# Supplementary Note: Side-Chain Changes in a Nanobody Facing a DUF2934 Domain-Containing Protein

The surface that the binder covers on its target, a DUF2934 domain-containing protein from Chromatiaceae, is mostly helical, with a greasy patch of aromatic and alanine side chains bordered by acidic residues. The binder is a nanobody, and its three variable loops (CDR1, CDR2 and CDR3) make the contact. Every structure and every verdict on binding here is computed, not measured.

Target sequence: MNVDPNDSPTPEQRHEMIEIAAYYLAECRGFSSEEAESDWFAAERVIDALIAERRLDRSMERERRSVAIRNALVIQES

Starting binder sequence: QVKLQESGGGLVQPGESLTLSCAVSVRIFSHSIMGWYRQAPGKQREMVASIAFTGLTNYLDSVKGRFTVSRDNTKNTVKLQMNSLKPEDTAIYYCNAGRYEGPYLVDYWGQGTQVTVSS

Folding the sequences together gives this model.
């Protein structure tokens, strides 16, 4: 229940997180069906990197995951 | 099993206003680009307005300043406020959602709602 020895997202959670990341990548480019596959695989690489860095885990709520993913995709340097 | 449902169309006089609304299923609404398209008799369907999940908007040039798209992410609704309506705005208006399903950007369409501006 509250004790989970595996912190990694489930396959379903990973898929959803890739959908979120792909969306934000496409939003930056203005959406194009021609680039959809490219956005998906770029999103997959970002999500897997965040999982490996332990910045996304199984217990994170959906809204917090969405914000974390969006923030990770935004390169902000002043 | 209706995924997008438009409402608010009707017959109005030039210069009047209408508000269109689109109710969207929660699975389609999340992290989607929402839009309003219209198709006038004898013409191709055209994008009128779009609104990203973050709230960023785009408009067809001929409706800028008259139409306003908005989304309420807590109610899963998208609205199109149409002011200063002209006979040229007469069309069927469609709600659209685009979202990823795997490596594919999938479009979902509503049934459409008629807007008629009398001459």
């Amino acid at each position: 229940m509250n004790v989970d020895p595996n912190d990694s997202p489930t396959p379903e959670q990973r898929h959803e997180m890739i959908e979120i990341a792909a969306y934000y990548l496409a939003e930056c480019r203005g959406f194009s069906s021609e680039e959809a596959e490219s956005d998906w695989f770029a999103a997959e690489r970002v999500i897997d990197a965040l999982i490996a860095e332990r910045r996304l885990d199984r217990s994170m709520e959906r809204e917090r995951r969405s914000v974390a993913i969006r923030n990770a995709l935004v390169i902000q340097e002043s | 099993q209706v995924k997008l449902q438009e409402s608010g169309g009707g017959l109005v006089q030039p210069g009047e206003s209408l508000t269109l609304s689109c109710a969207v299923s929660v699975r389609i609404f999340s992290h989607s680009i929402m839009g309003w398209y219209r198709q006038a008799p004898g013409k191709q369907r055209e994008m009128v307005a779009s609104i990203a999940f973050t709230g960023l908007t785009n408009y067809l040039d001929s409706v800028k300043g008259r139409f306003t798209v908005s989304r309420d992410n807590t109610k899963n609704t998208v609205k199109l406020q149409m002011n200063s309506l002209k006979p040229e705005d007469t069309a069927i208006y469609y709600c659209n959602a685009g979202r990823y399903e795997g490596p594919y950007l999938v479009d979902y369409w509503g049934q459409g709602t008629q807007v008629t501006v009398s001459s």

Numbering runs sequentially along each chain as shown. In the starting model, binder Tyr100 in CDR3 lies against the target's Ala22, Tyr23, Ala26, Ala36 and Trp40 and hydrogen-bonds to Asp39. Nearby in CDR3, Arg99 forms a salt bridge with target Glu19, and Pro103 rests on target Glu37 and Trp40. CDR1 contributes His31, against target Ile20, Tyr23 and Tyr24, and Ile33, against target Phe31. CDR2 contributes Ala52, Phe53 and Thr54, which reach target Tyr23, Tyr24 and Glu27. Each round changes the baseline, the best design so far, and a change is carried forward only if it is predicted to improve on that baseline.

**Rounds**

1. With isoleucine 33 to tyrosine, tyrosine 100 to aspartate and glycine 102 to arginine, the binder is expected to bind much less tightly, so the baseline stays as it is. Before the changes, Ile33 covers target Phe31, Tyr100 fills the greasy patch, and Gly102 only grazes target His15 and Trp40. The model does not place the altered binder reliably, so its new contacts are unknown. Aspartate probably suits the patch poorly, being small and charged where an aromatic ring sat, but the three changes cannot be judged separately.

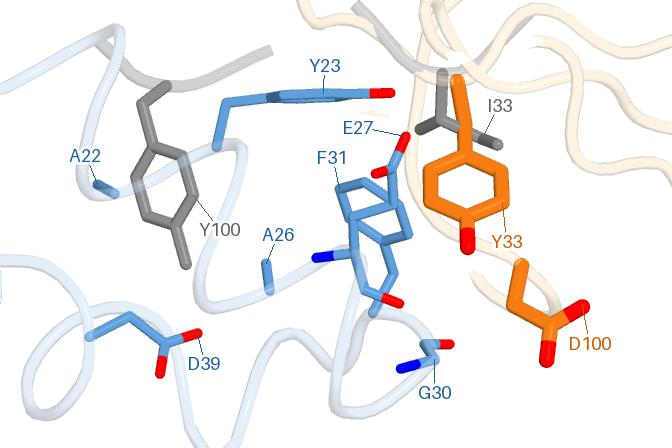
Binder changes isoleucine 33 to tyrosine and tyrosine 100 to aspartate, laid onto the earlier design's position, with old side chains gray, new ones orange and target residues including Ala22, Tyr23, Phe31 and Asp39 blue. Dashes in these pictures mark polar contacts in a single prediction; the text follows the consensus of the predictions, so the two can differ.

2. Tried on the same baseline, proline 103 to tyrosine; binding to the target drops, per model. The proline sits in CDR3 against target Glu37 and Trp40. No dependable placement emerges for the tyrosine, so what it touches is uncertain. A plausible reason is size: the bulkier ring may not fit where the compact proline does.

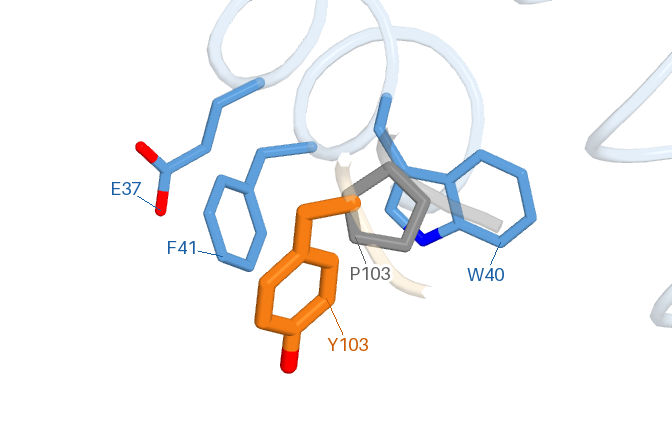
Binder change proline 103 to tyrosine, shown with target Glu37, Trp40 and Phe41.

3. Entry: threonine 54 to leucine, arginine 99 to serine and tyrosine 104 to isoleucine, binder against the target, a predicted regression from the baseline. Thr54 in CDR2 touches target Tyr24 and Glu27 and hydrogen-bonds to Glu27; Arg99 pairs with target Glu19; Tyr104 makes only slight contact with target Ala36. The variant's own contacts cannot be read with confidence. Leucine cannot make the threonine's side-chain hydrogen bond and serine cannot replace the arginine's charge, which may explain the loss, though the share of each change stays open.

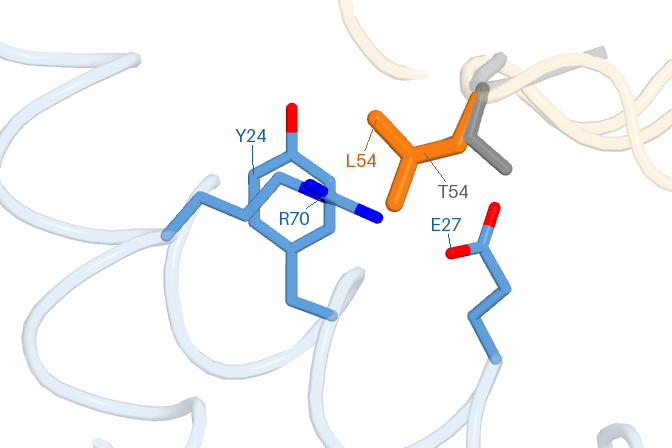
Binder change threonine 54 to leucine, laid onto the earlier design's position, near target Tyr24, Glu27 and Arg70.

4. Consider tyrosine 100 to phenylalanine, which tends to improve binding by a wide margin in the model; it joins the baseline. The ring keeps its contacts with target Ala22, Tyr23, Ala26, Ala36 and Trp40, while the hydrogen bond to target Asp39 disappears with the hydroxyl. The likely reason is that a purely greasy ring suits this patch, and that avoiding the burial of a polar group outweighs the lost bond.

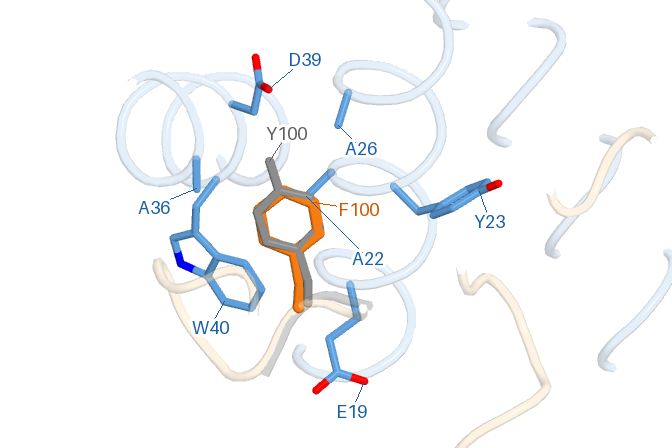
Binder change tyrosine 100 to phenylalanine, among target residues including Ala22, Tyr23, Ala36, Asp39 and Trp40.

5. Where glycine 102 to glutamine is made, this binder's predicted affinity slips badly, and the baseline keeps its glycine. Gly102, in CDR3, has only light contact with target His15 and Trp40. Glutamine gains a fuller contact with Trp40, yet neighboring binder Pro103 loses its backbone-to-backbone hydrogen bond with target Glu37. The added side chain probably crowds a tight spot, costing more than its new contact returns.

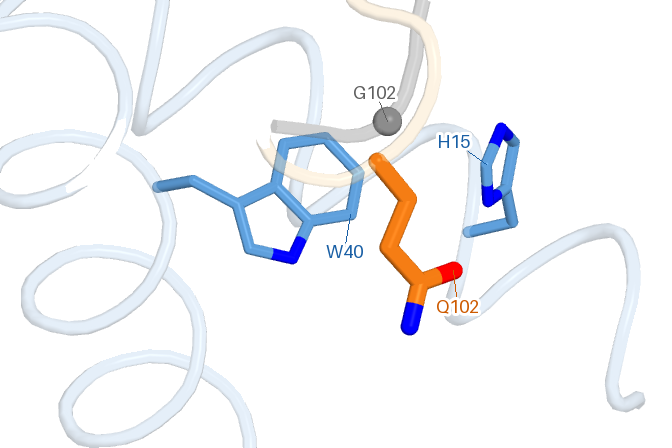
Binder change glycine 102 to glutamine, beside target His15 and Trp40.

6. The variant with phenylalanine 53 to tryptophan, arginine 99 to serine and phenylalanine 100 to tyrosine binds the target far worse, probably; none of the three is kept. In the baseline, Phe53 in CDR2 lies on target Tyr23 and hydrogen-bonds to it through its own backbone, Arg99 pairs with target Glu19, and Phe100 occupies the greasy patch. The new arrangement is not modelled dependably. Losing the positive charge opposite Glu19 is a likely contributor, but the changes came together and the blame cannot be divided.

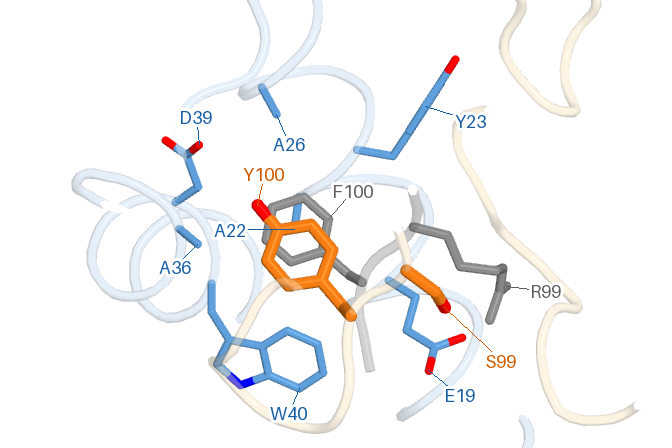
Binder changes phenylalanine 100 to tyrosine and arginine 99 to serine, with target residues including Glu19, Tyr23, Asp39 and Trp40.

7. With alanine 52 to threonine, the binder is expected to bind more tightly, and the threonine enters the baseline. Ala52 in CDR2 already rests on target Glu27. Thr52 keeps that contact and adds a hydrogen bond to the same glutamate. The gain fits simple polarity: a small hydroxyl-bearing side chain can satisfy an acidic neighbor in a way that alanine cannot.

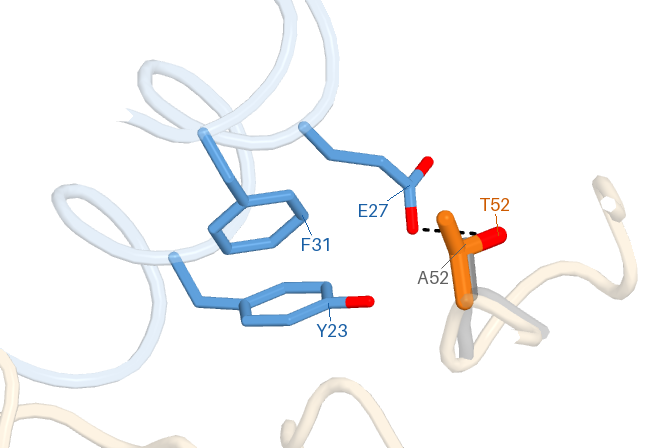
Binder change alanine 52 to threonine, near target Tyr23, Glu27 and Phe31.

8. Tried together, serine 32 to alanine, isoleucine 33 to valine and proline 103 to alanine; binding to the target drops steeply, per model. The baseline therefore keeps Ser32, which brushes target Tyr23, Ile33, which covers target Phe31, and Pro103, which lies on target Glu37 and Trp40 and shares a backbone-to-backbone hydrogen bond with Glu37. The variant's contacts are not resolved. All three replacements are smaller, so lost packing is a reasonable suspicion, but no single one can be held responsible.

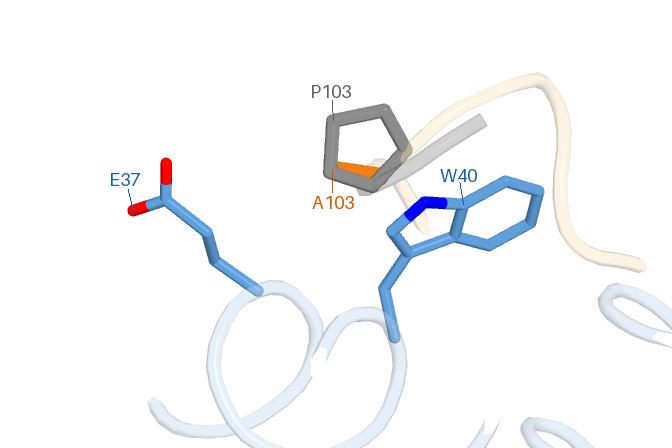
Binder change proline 103 to alanine, next to target Glu37 and Trp40.

9. Entry: glycine 98 to leucine, binder against the target, no predicted change from the baseline, which keeps its glycine. Gly98, at the start of CDR3, has no steady contact with the target. Leu98 just reaches target Phe31, and binder Leu105 now leans on target Ala36. These contacts are greasy but modest, which may be why they bring no visible gain.

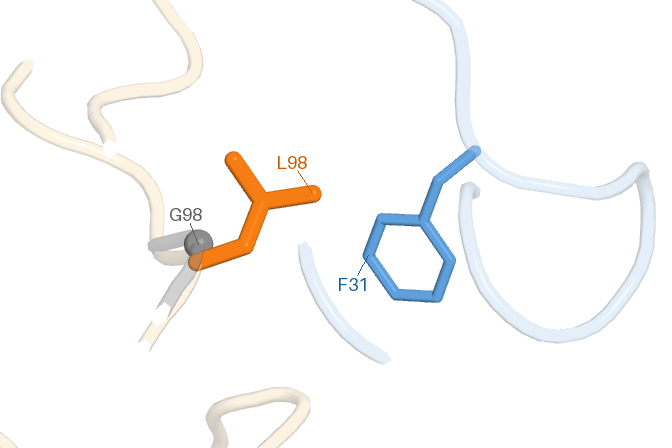
Binder change glycine 98 to leucine, facing target Phe31.

10. Consider phenylalanine 53 to arginine, glycine 98 to leucine and tyrosine 104 to arginine, which together tend to improve binding in the model; all three enter the baseline. Arg53 keeps the backbone hydrogen bond and the contact with target Tyr23 and adds a hydrogen bond to target Tyr24, while binder His31 gives up its own bond to Tyr24. Leu98 now packs on target Phe31, Leu105 again meets target Ala36, and Arg104 touches Ala36 as lightly as the tyrosine did. Positive charge near an acidic surface may help, but the gain belongs to the set, not to any one member.

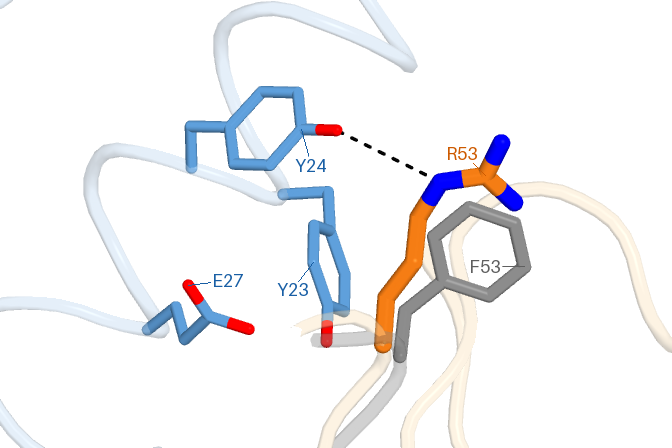
Binder change phenylalanine 53 to arginine, with target Tyr23, Tyr24 and Glu27.

11. Where serine 32 to aspartate is made, this binder's predicted affinity slips badly, and serine stays. The residue sits in CDR1 and grazes target Tyr23 before and after. Elsewhere, binder His31 regains a hydrogen bond to target Tyr24 and Pro103 reaches target Phe41, while Arg53 loses its bond to Tyr24 and Leu105 leaves target Phe31. This mixed exchange does not account for so large a drop.

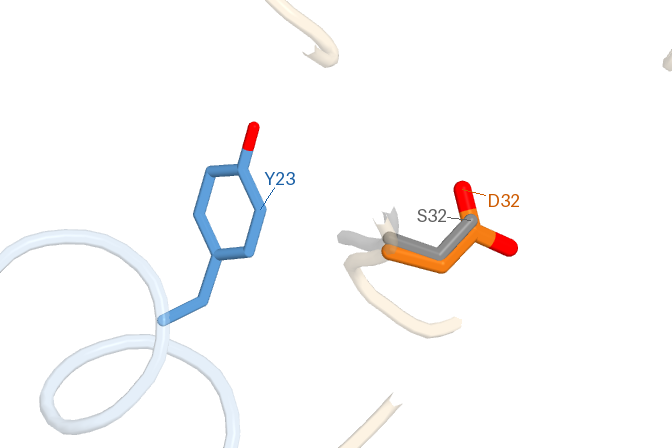
Binder change serine 32 to aspartate, beside target Tyr23.

12. The variant with isoleucine 33 to leucine, threonine 52 to alanine and phenylalanine 100 to tyrosine binds the target about equally, probably, and the baseline is unchanged. Leu33 still covers target Phe31. Ala52 keeps its contact with target Glu27 but loses the hydrogen bond. Tyr100 gives up target Ala26 and gains a side-chain hydrogen bond to the backbone of target Ala36, while Pro103 loses its hold on target Glu37. Gains and losses may offset one another, although the combination hides the effect of each change.

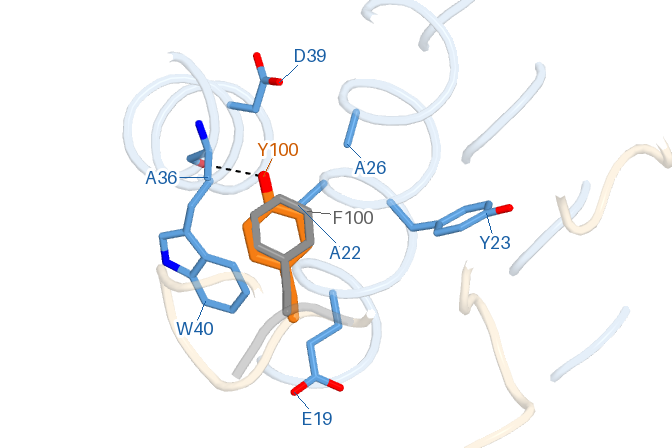
Binder change phenylalanine 100 to tyrosine, with target residues including Ala22, Ala26, Ala36 and Trp40.

13. With serine 32 to glutamate, the binder is expected to bind much less tightly; the baseline retains serine. The glutamate, like the serine, makes only slight contact with target Tyr23, and no other contact is seen to shift. The contacts therefore leave the loss unexplained.

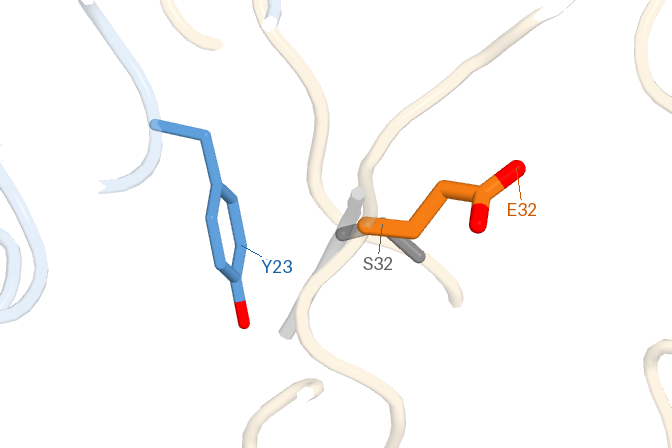
Binder change serine 32 to glutamate, beside target Tyr23.

14. Tried as a set, isoleucine 33 to arginine, arginine 53 to phenylalanine and phenylalanine 100 to tyrosine; binding to the target holds steady, per model, and the baseline stays. Arg33 still lies on target Phe31. Phe53 keeps target Tyr23 but loses the bond to target Tyr24, which binder His31 takes up. Tyr100 again bonds to the backbone of target Ala36 and leaves Ala26, and Pro103 again loses target Glu37. Compensation of this kind may explain the even result, without showing what each change does alone.

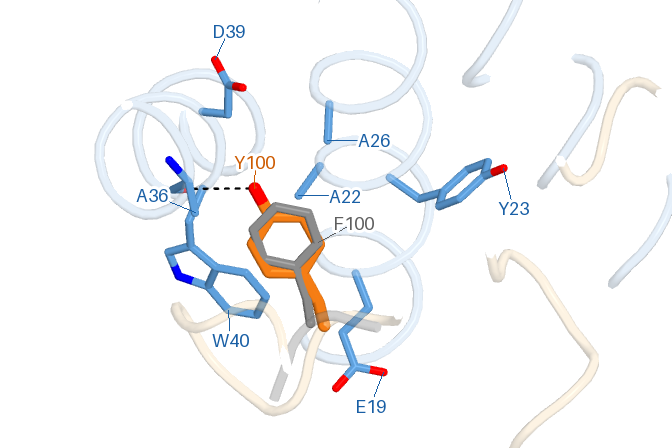
Binder change phenylalanine 100 to tyrosine in this set, with target residues including Glu19, Tyr23, Ala36 and Asp39.

15. Entry: serine 32 to isoleucine, binder against the target, a large predicted regression from the baseline. Ile32 still only skims target Tyr23. Binder Ile33 gains contact with Tyr23 and Leu56 with target Glu27, but Arg53 loses its bond to target Tyr24 and Thr54 its packing on Glu27. Since isoleucine is uncharged, charge alone cannot explain the losses at this position; a side chain larger than serine may simply be unwelcome.

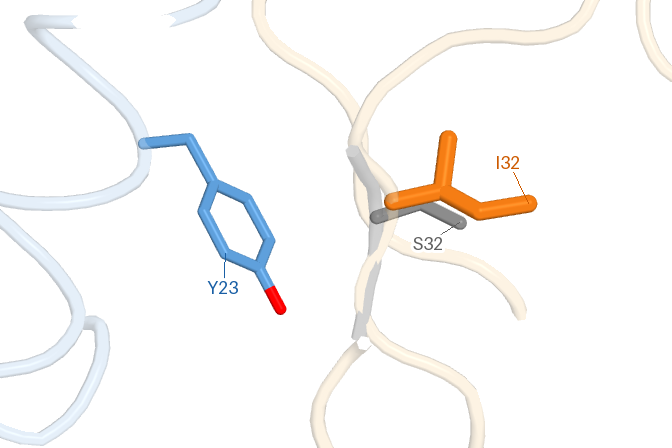
Binder change serine 32 to isoleucine, beside target Tyr23.

16. Consider arginine 53 to glutamate, which tends to worsen binding severely in the model; arginine is retained. Glu53 preserves the contacts with target Tyr23 and the hydrogen bond to target Tyr24. Around it, however, binder His31 loses target Tyr24 and Ser66, and Thr54 loses its packing on target Glu27. A negative charge brought toward an already acidic surface is the probable cause.

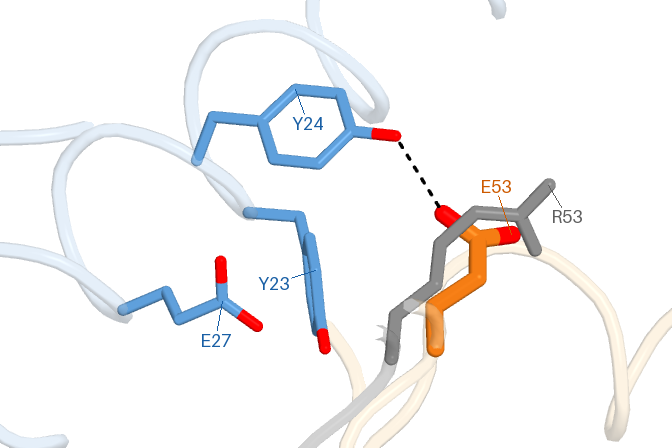
Binder change arginine 53 to glutamate, with target Tyr23, Tyr24 and Glu27.

17. Where isoleucine 33 to valine is made, this binder's predicted affinity is preserved, and the baseline keeps isoleucine. Val33 covers target Phe31 as before. The two side chains are both greasy and close in size, which probably explains the match.

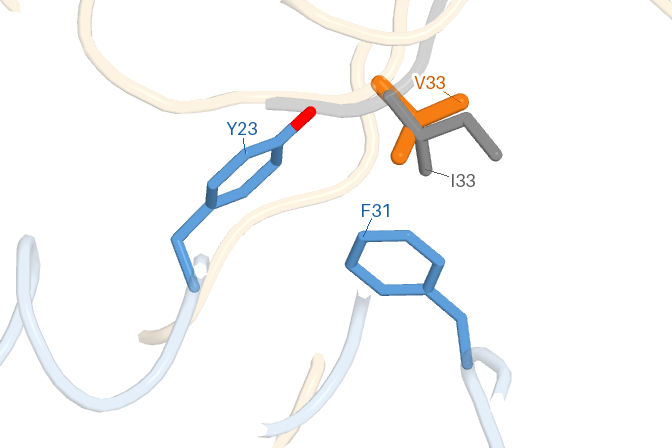
Binder change isoleucine 33 to valine, near target Tyr23 and Phe31.

18. The glycine 102 to arginine variant binds the target far worse, probably, so glycine remains. Arg102 packs on target His15 and Trp40, where glycine had only light contact, and Pro103 also reaches target Phe41. Added contact thus does not bring better predicted binding. As with glutamine here, the likely problem is bulk in a cramped place.

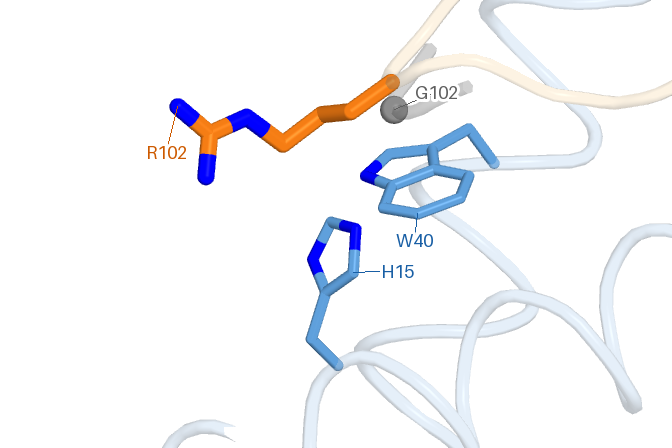
Binder change glycine 102 to arginine, beside target His15 and Trp40.

19. With phenylalanine 100 to tryptophan, the binder is expected to bind much less tightly, and phenylalanine stays. Trp100 holds target Ala22, Ala36 and Trp40 and touches Asp39, but loses Tyr23 and Ala26. Pro103 also loses both its packing on target Glu37 and its backbone hydrogen bond there. The larger ring system is probably too big for the patch.

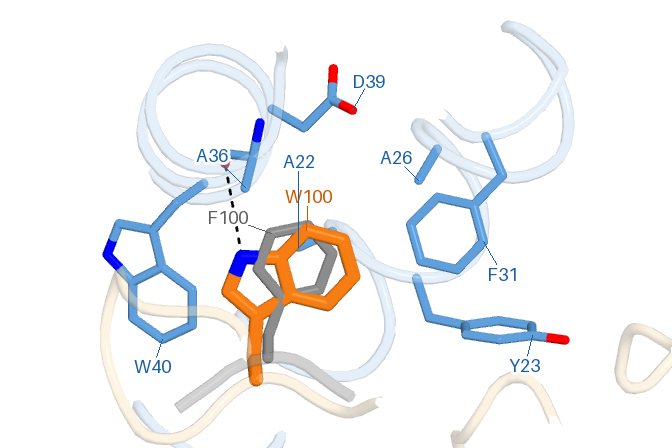
Binder change phenylalanine 100 to tryptophan, with target residues including Ala22, Tyr23, Ala26, Ala36 and Trp40.

**The best design**

The best design overall is the baseline set in round 10. It differs from the start by threonine 52, arginine 53, leucine 98, phenylalanine 100 and arginine 104, and its predicted binding is far better than that of the start.

Final binder sequence: QVKLQESGGGLVQPGESLTLSCAVSVRIFSHSIMGWYRQAPGKQREMVASITRTGLTNYLDSVKGRFTVSRDNTKNTVKLQMNSLKPEDTAIYYCNALRFEGPRLVDYWGQGTQVTVSS

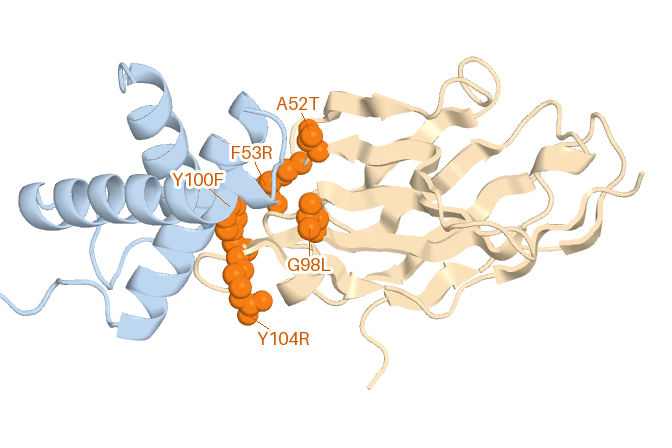
The whole final complex, with the target pale blue, the binder pale orange and the side chains that differ from the start as orange spheres.

**What this target wants from a binder**

The predictions favor a flat, greasy ring at binder position 100, set among target Ala22, Tyr23, Ala26, Ala36 and Trp40. Phenylalanine is the clearest choice. Tryptophan appears too large, and tyrosine is clearly inferior in the starting design, though it is tolerated later alongside other changes. Beside it, position 102 favors glycine, since both longer side chains tested alone lose heavily. Position 103 favors proline over tyrosine; alanine there is tested only in a losing combination.

Toward the acidic edge, the predictions favor small polar or positive side chains. Threonine at 52 helps when added alone, although a later set without it holds level. Arginine at 53 arrives in a winning set and should not become glutamate, but phenylalanine is tolerated there in combination. Keeping Arg99 opposite target Glu19 and Thr54 near target Glu27 looks prudent, though their replacements are tested only in groups.

In CDR1, position 32 favors serine: aspartate, glutamate and isoleucine all lose heavily, for reasons the contacts do not show. Position 33 is more forgiving, with valine equal to isoleucine over target Phe31. Leucine at 98 is neutral alone and part of a winning set. Above all, the predictions warn against adding bulk at 32, 100 or 102 merely to gain contact.